# Designing a minibinder for a PilZ domain-containing protein

The target is a PilZ domain-containing protein from Solirubrobacterales.

Target sequence: MSVMAQSRAPKADVALSCILRRSVGSPIPAQTLEVGPRGMQVRSQRPLSLDETVGFELPDLGIRVCGRARVLRVDRSTVYALRFEGLPDPMIRRLHALATSRR

Starting minibinder: VPAERSRFGVTRREVLRLFRDLLRYIRRRTGGSPEAVREFRRAARDARRRLGDPWDIYQALTVAAHEVLEEARREAERQ

The two are predicted to dock like this:
């Protein structure tokens, strides 16, 4: 019997172009480091604030995934963990499929 | 004349560009299926009528495109 800890929802180590959006200012270029159905880790070209909600787009996924995400933490310089908020089911399904196909 | 802005800075022009890009993509992926095109256009019109904020319309278009392509794939698998 395995004693390994059970993992949470899958994430894939995949580099995708990411666009972050605020209510004012130009879109912020970013790149994903990890992507899963509940959130992503990104490297952002501009500083993000903890607990900030941004719009996001992942244009590399064909018709793209887009929605809202909240900055949960700063993982290291320029790298942020984002949690999706209210992402529609078709987009969650797309990200889940991506995460499982990359494993 | 400044473009109208919405939550997250999406403009009406960006919504129109997205609509055109998604329609082109749907045609490419479905071989120009009239059913897929008609369904996407209907969903896009409905989104514009029901939603005020350009960002909300922008997201609704991408959702509609996902759904249309998923349905086209299921139909192709039944054939």

All structures here, and all verdicts on whether a mutation helps, harms or preserves binding, are computed rather than measured.

## The helices facing target residues G62 to C66

The first mutation is L18E, in binder helix 1, where leucine lies against target R64. Predicted affinity is higher, so this mutant replaces the starting design as the reference. E18 keeps the contact and adds a salt bridge, and binder Y58 now also packs against R64. Pairing with the arginine's positive charge is the likely benefit.

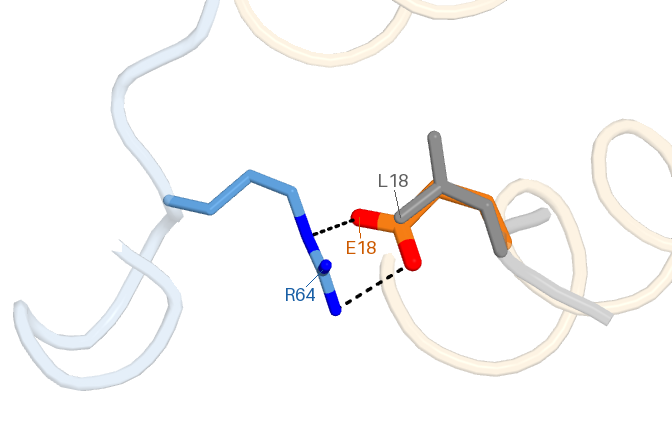
L18E beside target R64, with the old side chain in gray, the new one in orange and target residues in blue. Here and below, any dashes link polar atoms that lie close in one sampled model; the text goes by what most predictions agree on, which may be fewer bonds.

Q59E alters a helix 3 glutamine that hydrogen-bonds to the backbone of target C66 and touches C66, P88 and M91. The modelled interaction gets much weaker, and the mutant has no reliable bound arrangement. Glutamate cannot donate a hydrogen bond as an amide does, and its charge may be costly among these nonpolar neighbors.

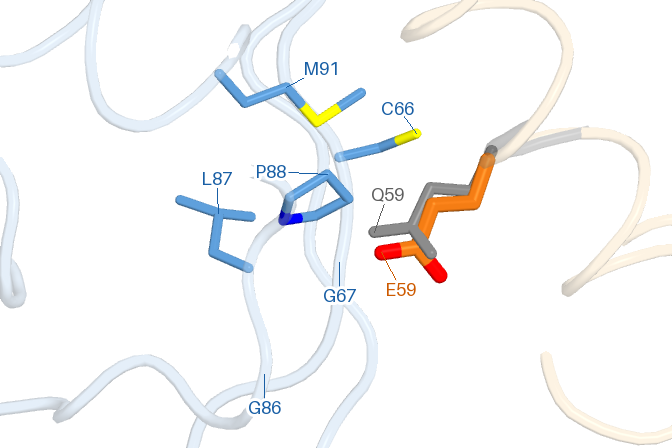
Q59E laid onto the reference pose, near target C66, P88 and M91.

Further along helix 3 comes H66I. The histidine contacts target I63, P90, M91 and R94 and hydrogen-bonds to the R64 backbone. The mutation is predicted to diminish binding. Isoleucine reaches the same side chains but cannot make that bond. Although binder T62 now bonds to the R64 backbone, the result suggests that histidine offers more than bulk.

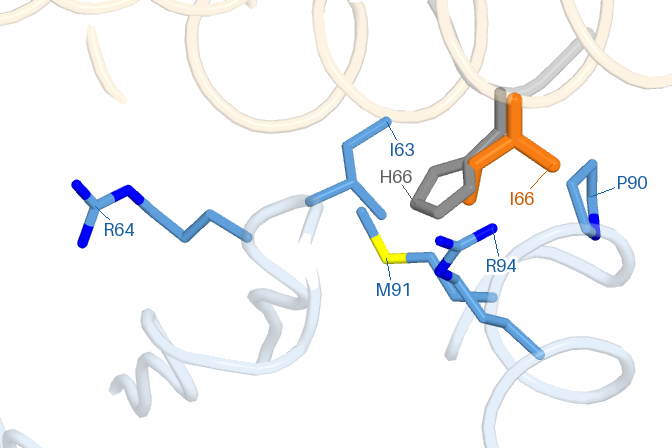
H66I among target I63, R64, P90, M91 and R94.

In helix 1, Y25L replaces a tyrosine resting on target G62 and I63. Predicted affinity is about the same, and the reference keeps Y25. Leucine touches only I63, so the ring's contact with G62 seems to add little.

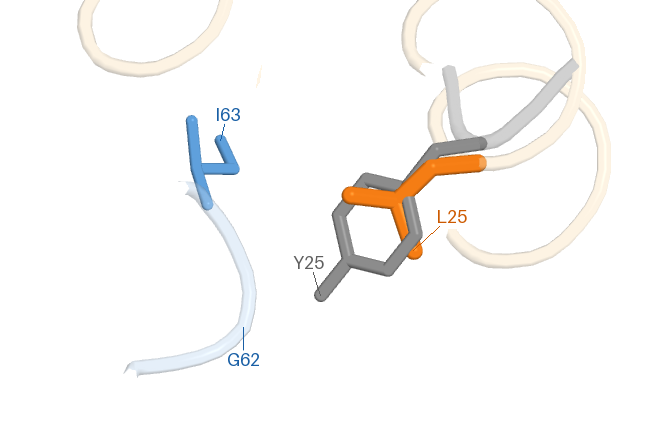
Y25L next to target G62 and I63.

## Helix 3 and the N-terminal loop

The next mutant combines W55Y and E70M in helix 3. The tryptophan spreads over target R21, G55, E57, C66 and G67, while the glutamate forms a salt bridge with target R93. Together the mutations are expected to reduce affinity greatly. Y55 contacts only G67, hydrogen-bonding to its backbone, and M70 finds no lasting partner. Either the smaller covered surface or the missing charge pair could be responsible.

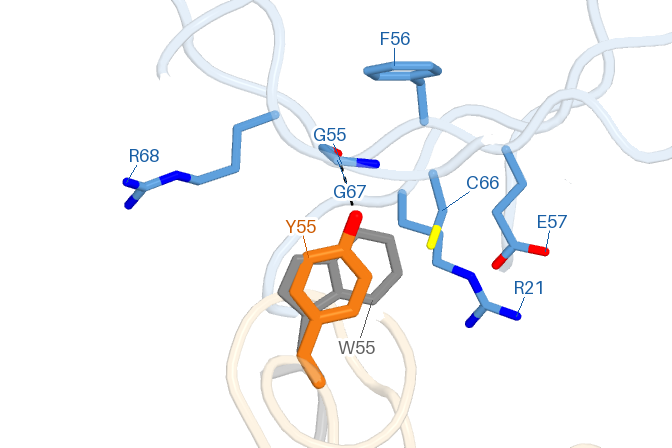
W55Y with target R21, G55, E57, C66 and G67.

V63A trims a binder valine that touches target P88 and P90. The modelled interaction is essentially unchanged, and valine stays. Alanine reaches only P88. Elsewhere, binder D56 and E67 gain salt bridges to target R68 and R93 while binder E14 loses its bridge to target R21, so gains and losses may cancel.

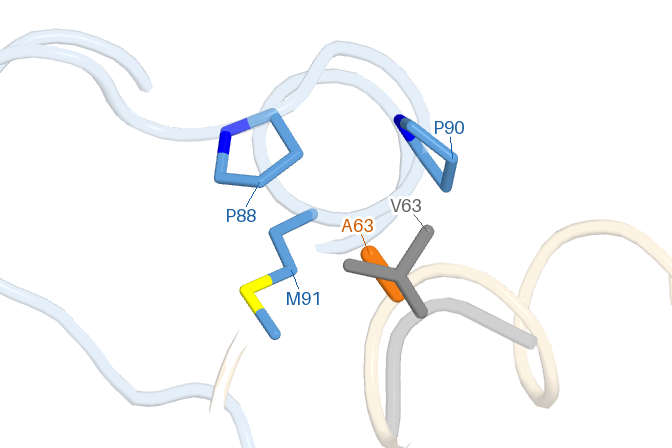
V63A beside target P88, P90 and M91.

F8I and A65V are tested together. F8, in the binder's N-terminal loop, contacts target R21, R22, V54, G55 and R68, and A65, in helix 3, sits against target I63. This mutant is inferior by the score. I8 retains all those partners except R22, whereas V65 has no stable target contact, and the bridge between binder E14 and target R21 disappears. A branched side chain may fit poorly at position 65, but the two effects cannot be separated.

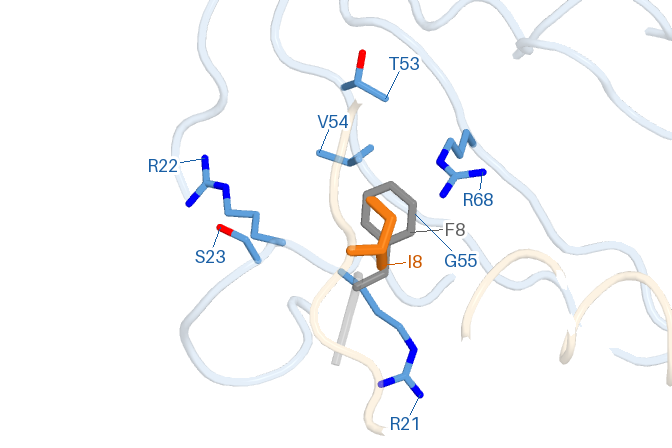
F8I with target R21, R22, V54, G55 and R68.

In the same loop, S6K replaces a serine that only grazes target S23. Predicted affinity hardly moves, and the mutation is not kept. Lysine makes just as little contact, suggesting that this position is peripheral.

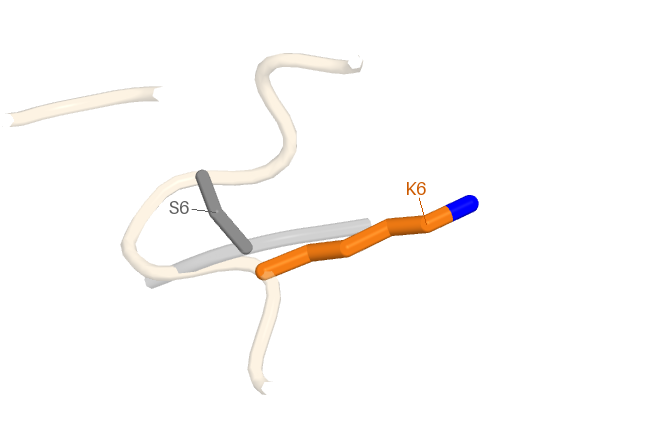
S6K, with no target residue near enough to be drawn.

## Around target I63 and R64

E18R reverses the charge of the binder residue paired with target R64. The modelled interaction gets weaker. R18 still lies against R64, but two positive groups now stand where the salt bridge was, and binder Y58 no longer packs on R64. Lost attraction and added repulsion probably both contribute.

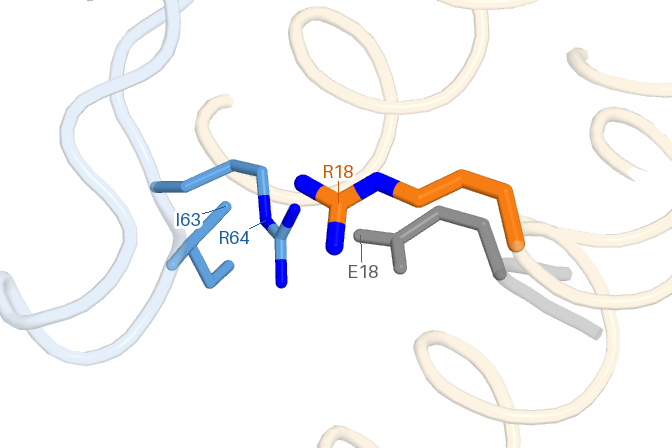
E18R near target I63 and R64.

A65I, made alone, enlarges the binder alanine that touches target I63. Predicted affinity is far lower. Isoleucine still contacts I63, but binder H66 loses its hydrogen bond to the target R64 backbone, and binder E18 and Y25 lose their packing against R64 and G62. The extra bulk may wedge the partners apart, which would also fit the earlier mutant containing A65V.

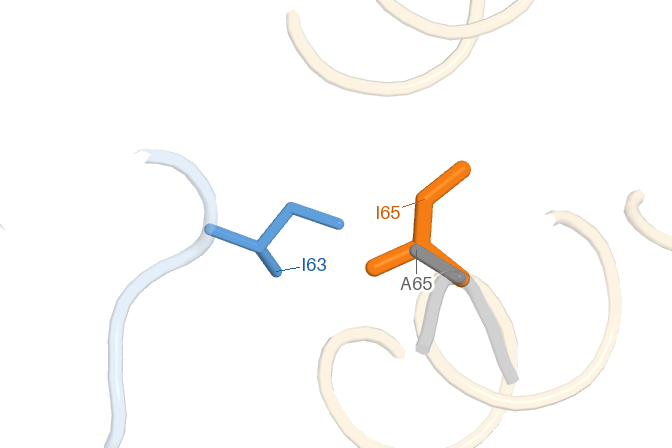
A65I facing target I63.

E14H and Y25K change two helix 1 residues: the glutamate that bridges to target R21 and the tyrosine lying on target G62 and I63. The pair is expected to enhance affinity, and both mutations enter the reference. H14 has no persistent target contact, while K25 keeps touching I63 and hydrogen-bonds to the G62 backbone. Binder H66 also gains a bond to the I63 backbone. These bonds may outweigh the lost salt bridge, though neither mutation can be credited individually.

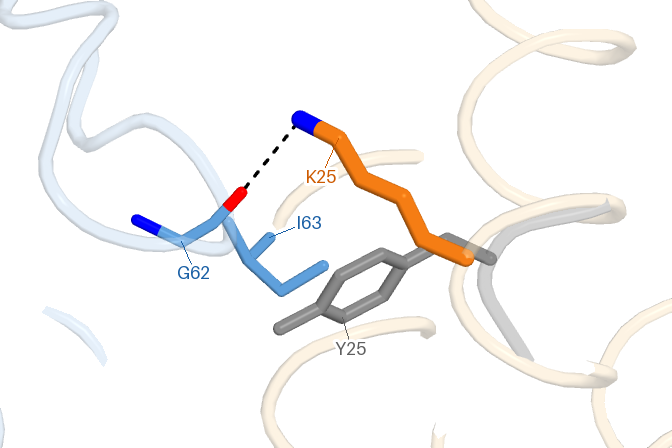
Y25K beside target G62 and I63.

E18Q swaps the binder glutamate that bridges to target R64 for a neutral amide of similar size. The mutation is predicted to diminish binding sharply. Q18 scarcely reaches R64, and binder L22 and K25 both lose contact with target I63. The negative charge appears to help hold helix 1 in place. Charge alone, however, does not explain why glutamine costs more here than arginine did against the previous reference.

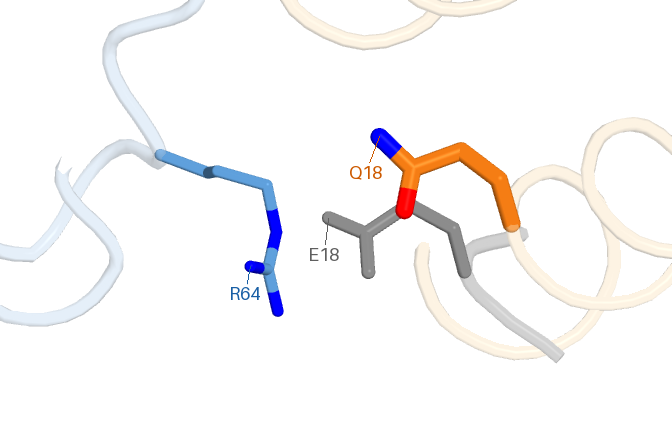
E18Q opposite target R64.

T62N changes a helix 3 threonine in contact with target R64, C66 and M91. The modelled interaction gets stronger, and this mutant becomes the reference. Asparagine keeps R64, gives up C66 and M91, and gains target I63, while binder R7 now packs against target R68. No new hydrogen bond appears, and the contacts do not clearly explain the gain.

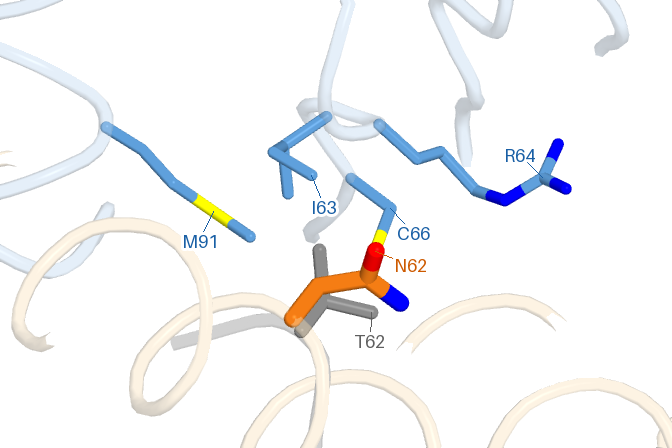
T62N among target I63, R64, C66 and M91.

## The patches around target P88 and R21

Q59W and V63M enlarge two neighbors on helix 3. Q59 bonds to the target C66 backbone and touches C66, P88 and M91, and binder V63 contacts target P88, P90 and M91. Predicted affinity is much lower, with no dependable pose for the complex. Crowding is plausible, as is loss of the glutamine's hydrogen bond. The latter would agree with Q59E, but V63M may share the blame.

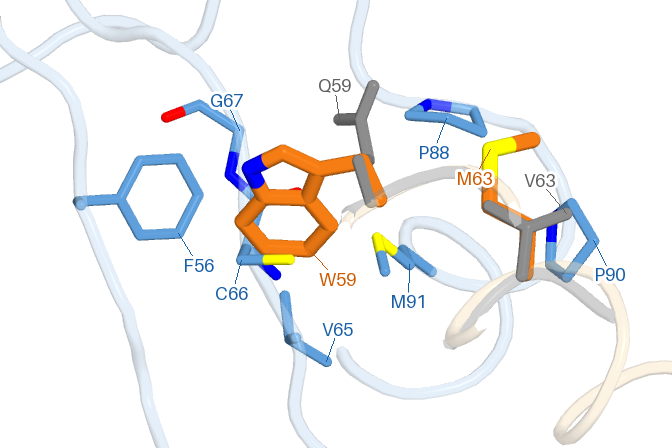
Q59W and V63M laid onto the reference pose, near target C66, P88, P90 and M91.

Another mutant pairs F8L with R29W. Binder F8 contacts target R21, R22, V54, G55 and R68, and its backbone hydrogen-bonds to R21. R29, in helix 1, only brushes target G62 and I63. The mutant is about level by the score, so the reference stands. L8 keeps the backbone bond but touches only R21 and R22, while W29 settles against G62 and I63. A gain at one site could be masking a loss at the other.

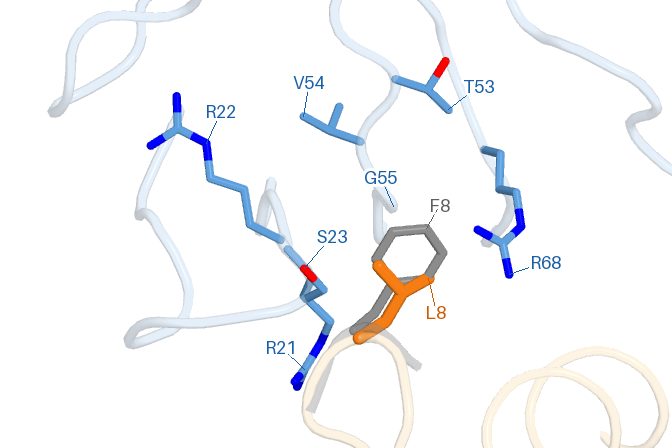
F8L with target R21, R22, V54, G55 and R68.

F8Y adds a hydroxyl to that same ring, which lies against target R21, R22, V54, G55 and R68. The mutation is predicted to leave binding much as it is, and F8 is retained. Tyrosine reproduces the ring contacts and the backbone bond, and its hydroxyl apparently adds nothing useful.

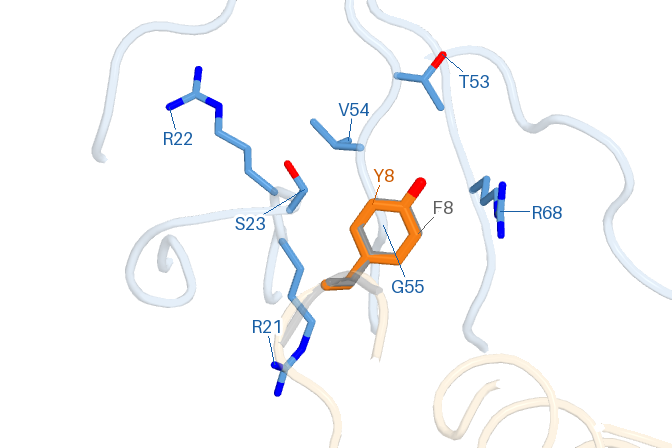
F8Y with target R21, R22, V54, G55 and R68.

V63A is tested again, now in a reference whose valine touches target P88, P90 and M91. Once more predicted affinity is about equal, and valine remains. Alanine keeps only P88, while binder W55 gains contacts with target R21 and C66, and binder E67 bridges to target R93. Valine's extra packing seems dispensable in both backgrounds.

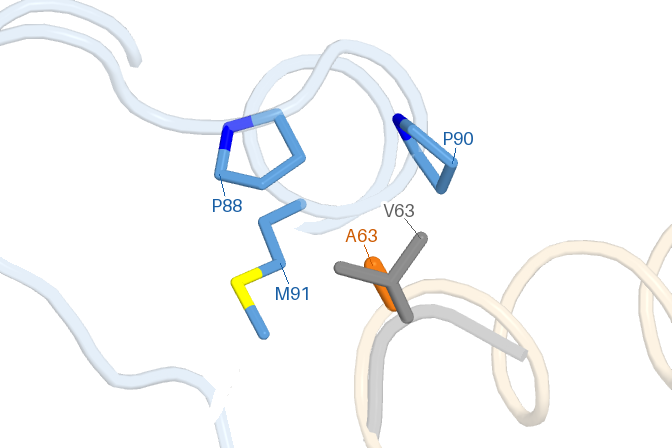
V63A against target P88, P90 and M91.

## The interface as a whole

The best design carries E14H, L18E, Y25K and T62N. Its predicted affinity is far higher than that of the starting design, and its interface is modelled with confidence.

Final minibinder: VPAERSRFGVTRRHVLREFRDLLRKIRRRTGGSPEAVREFRRAARDARRRLGDPWDIYQALNVAAHEVLEEARREAERQ

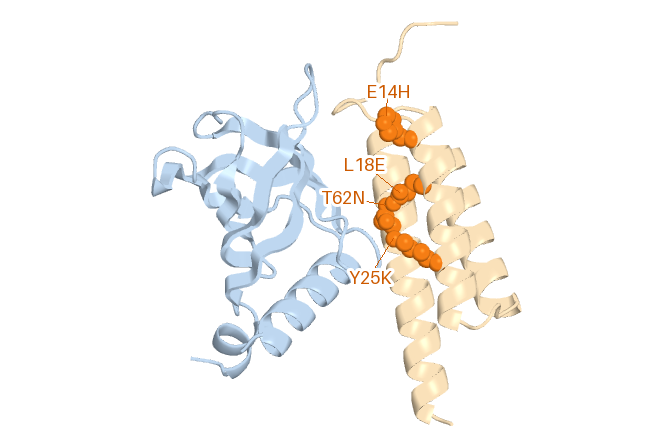
The final complex, with the target in pale blue, the binder in pale orange and side chains that differ from the start as orange spheres.

The predictions favor a binder that pairs with target R64 and hydrogen-bonds to the target backbone between G62 and C66. Binder position 18 does best with a negative charge, ahead of leucine, glutamine or arginine. Q59 and H66 supply backbone-directed hydrogen bonds while packing near target M91, and the tested replacements all fare worse. Position 65 favors a small side chain against target I63. Asparagine is preferred to threonine at 62, and lysine at 25 is favored in combination with H14.

Binder W55, lying over the target strands, and E70, paired with target R93, are worth preserving, although they were only changed together. Binder Y58 and L22 also contact the target but were never varied. There is more freedom at binder position 8, which accepts either aromatic ring tested, at 63, which accepts valine or alanine, and at the peripheral position 6. The predictions argue against removing or reversing the charge at 18, placing an acid at 59, enlarging 59 and 63 together, or adding branched bulk at 65.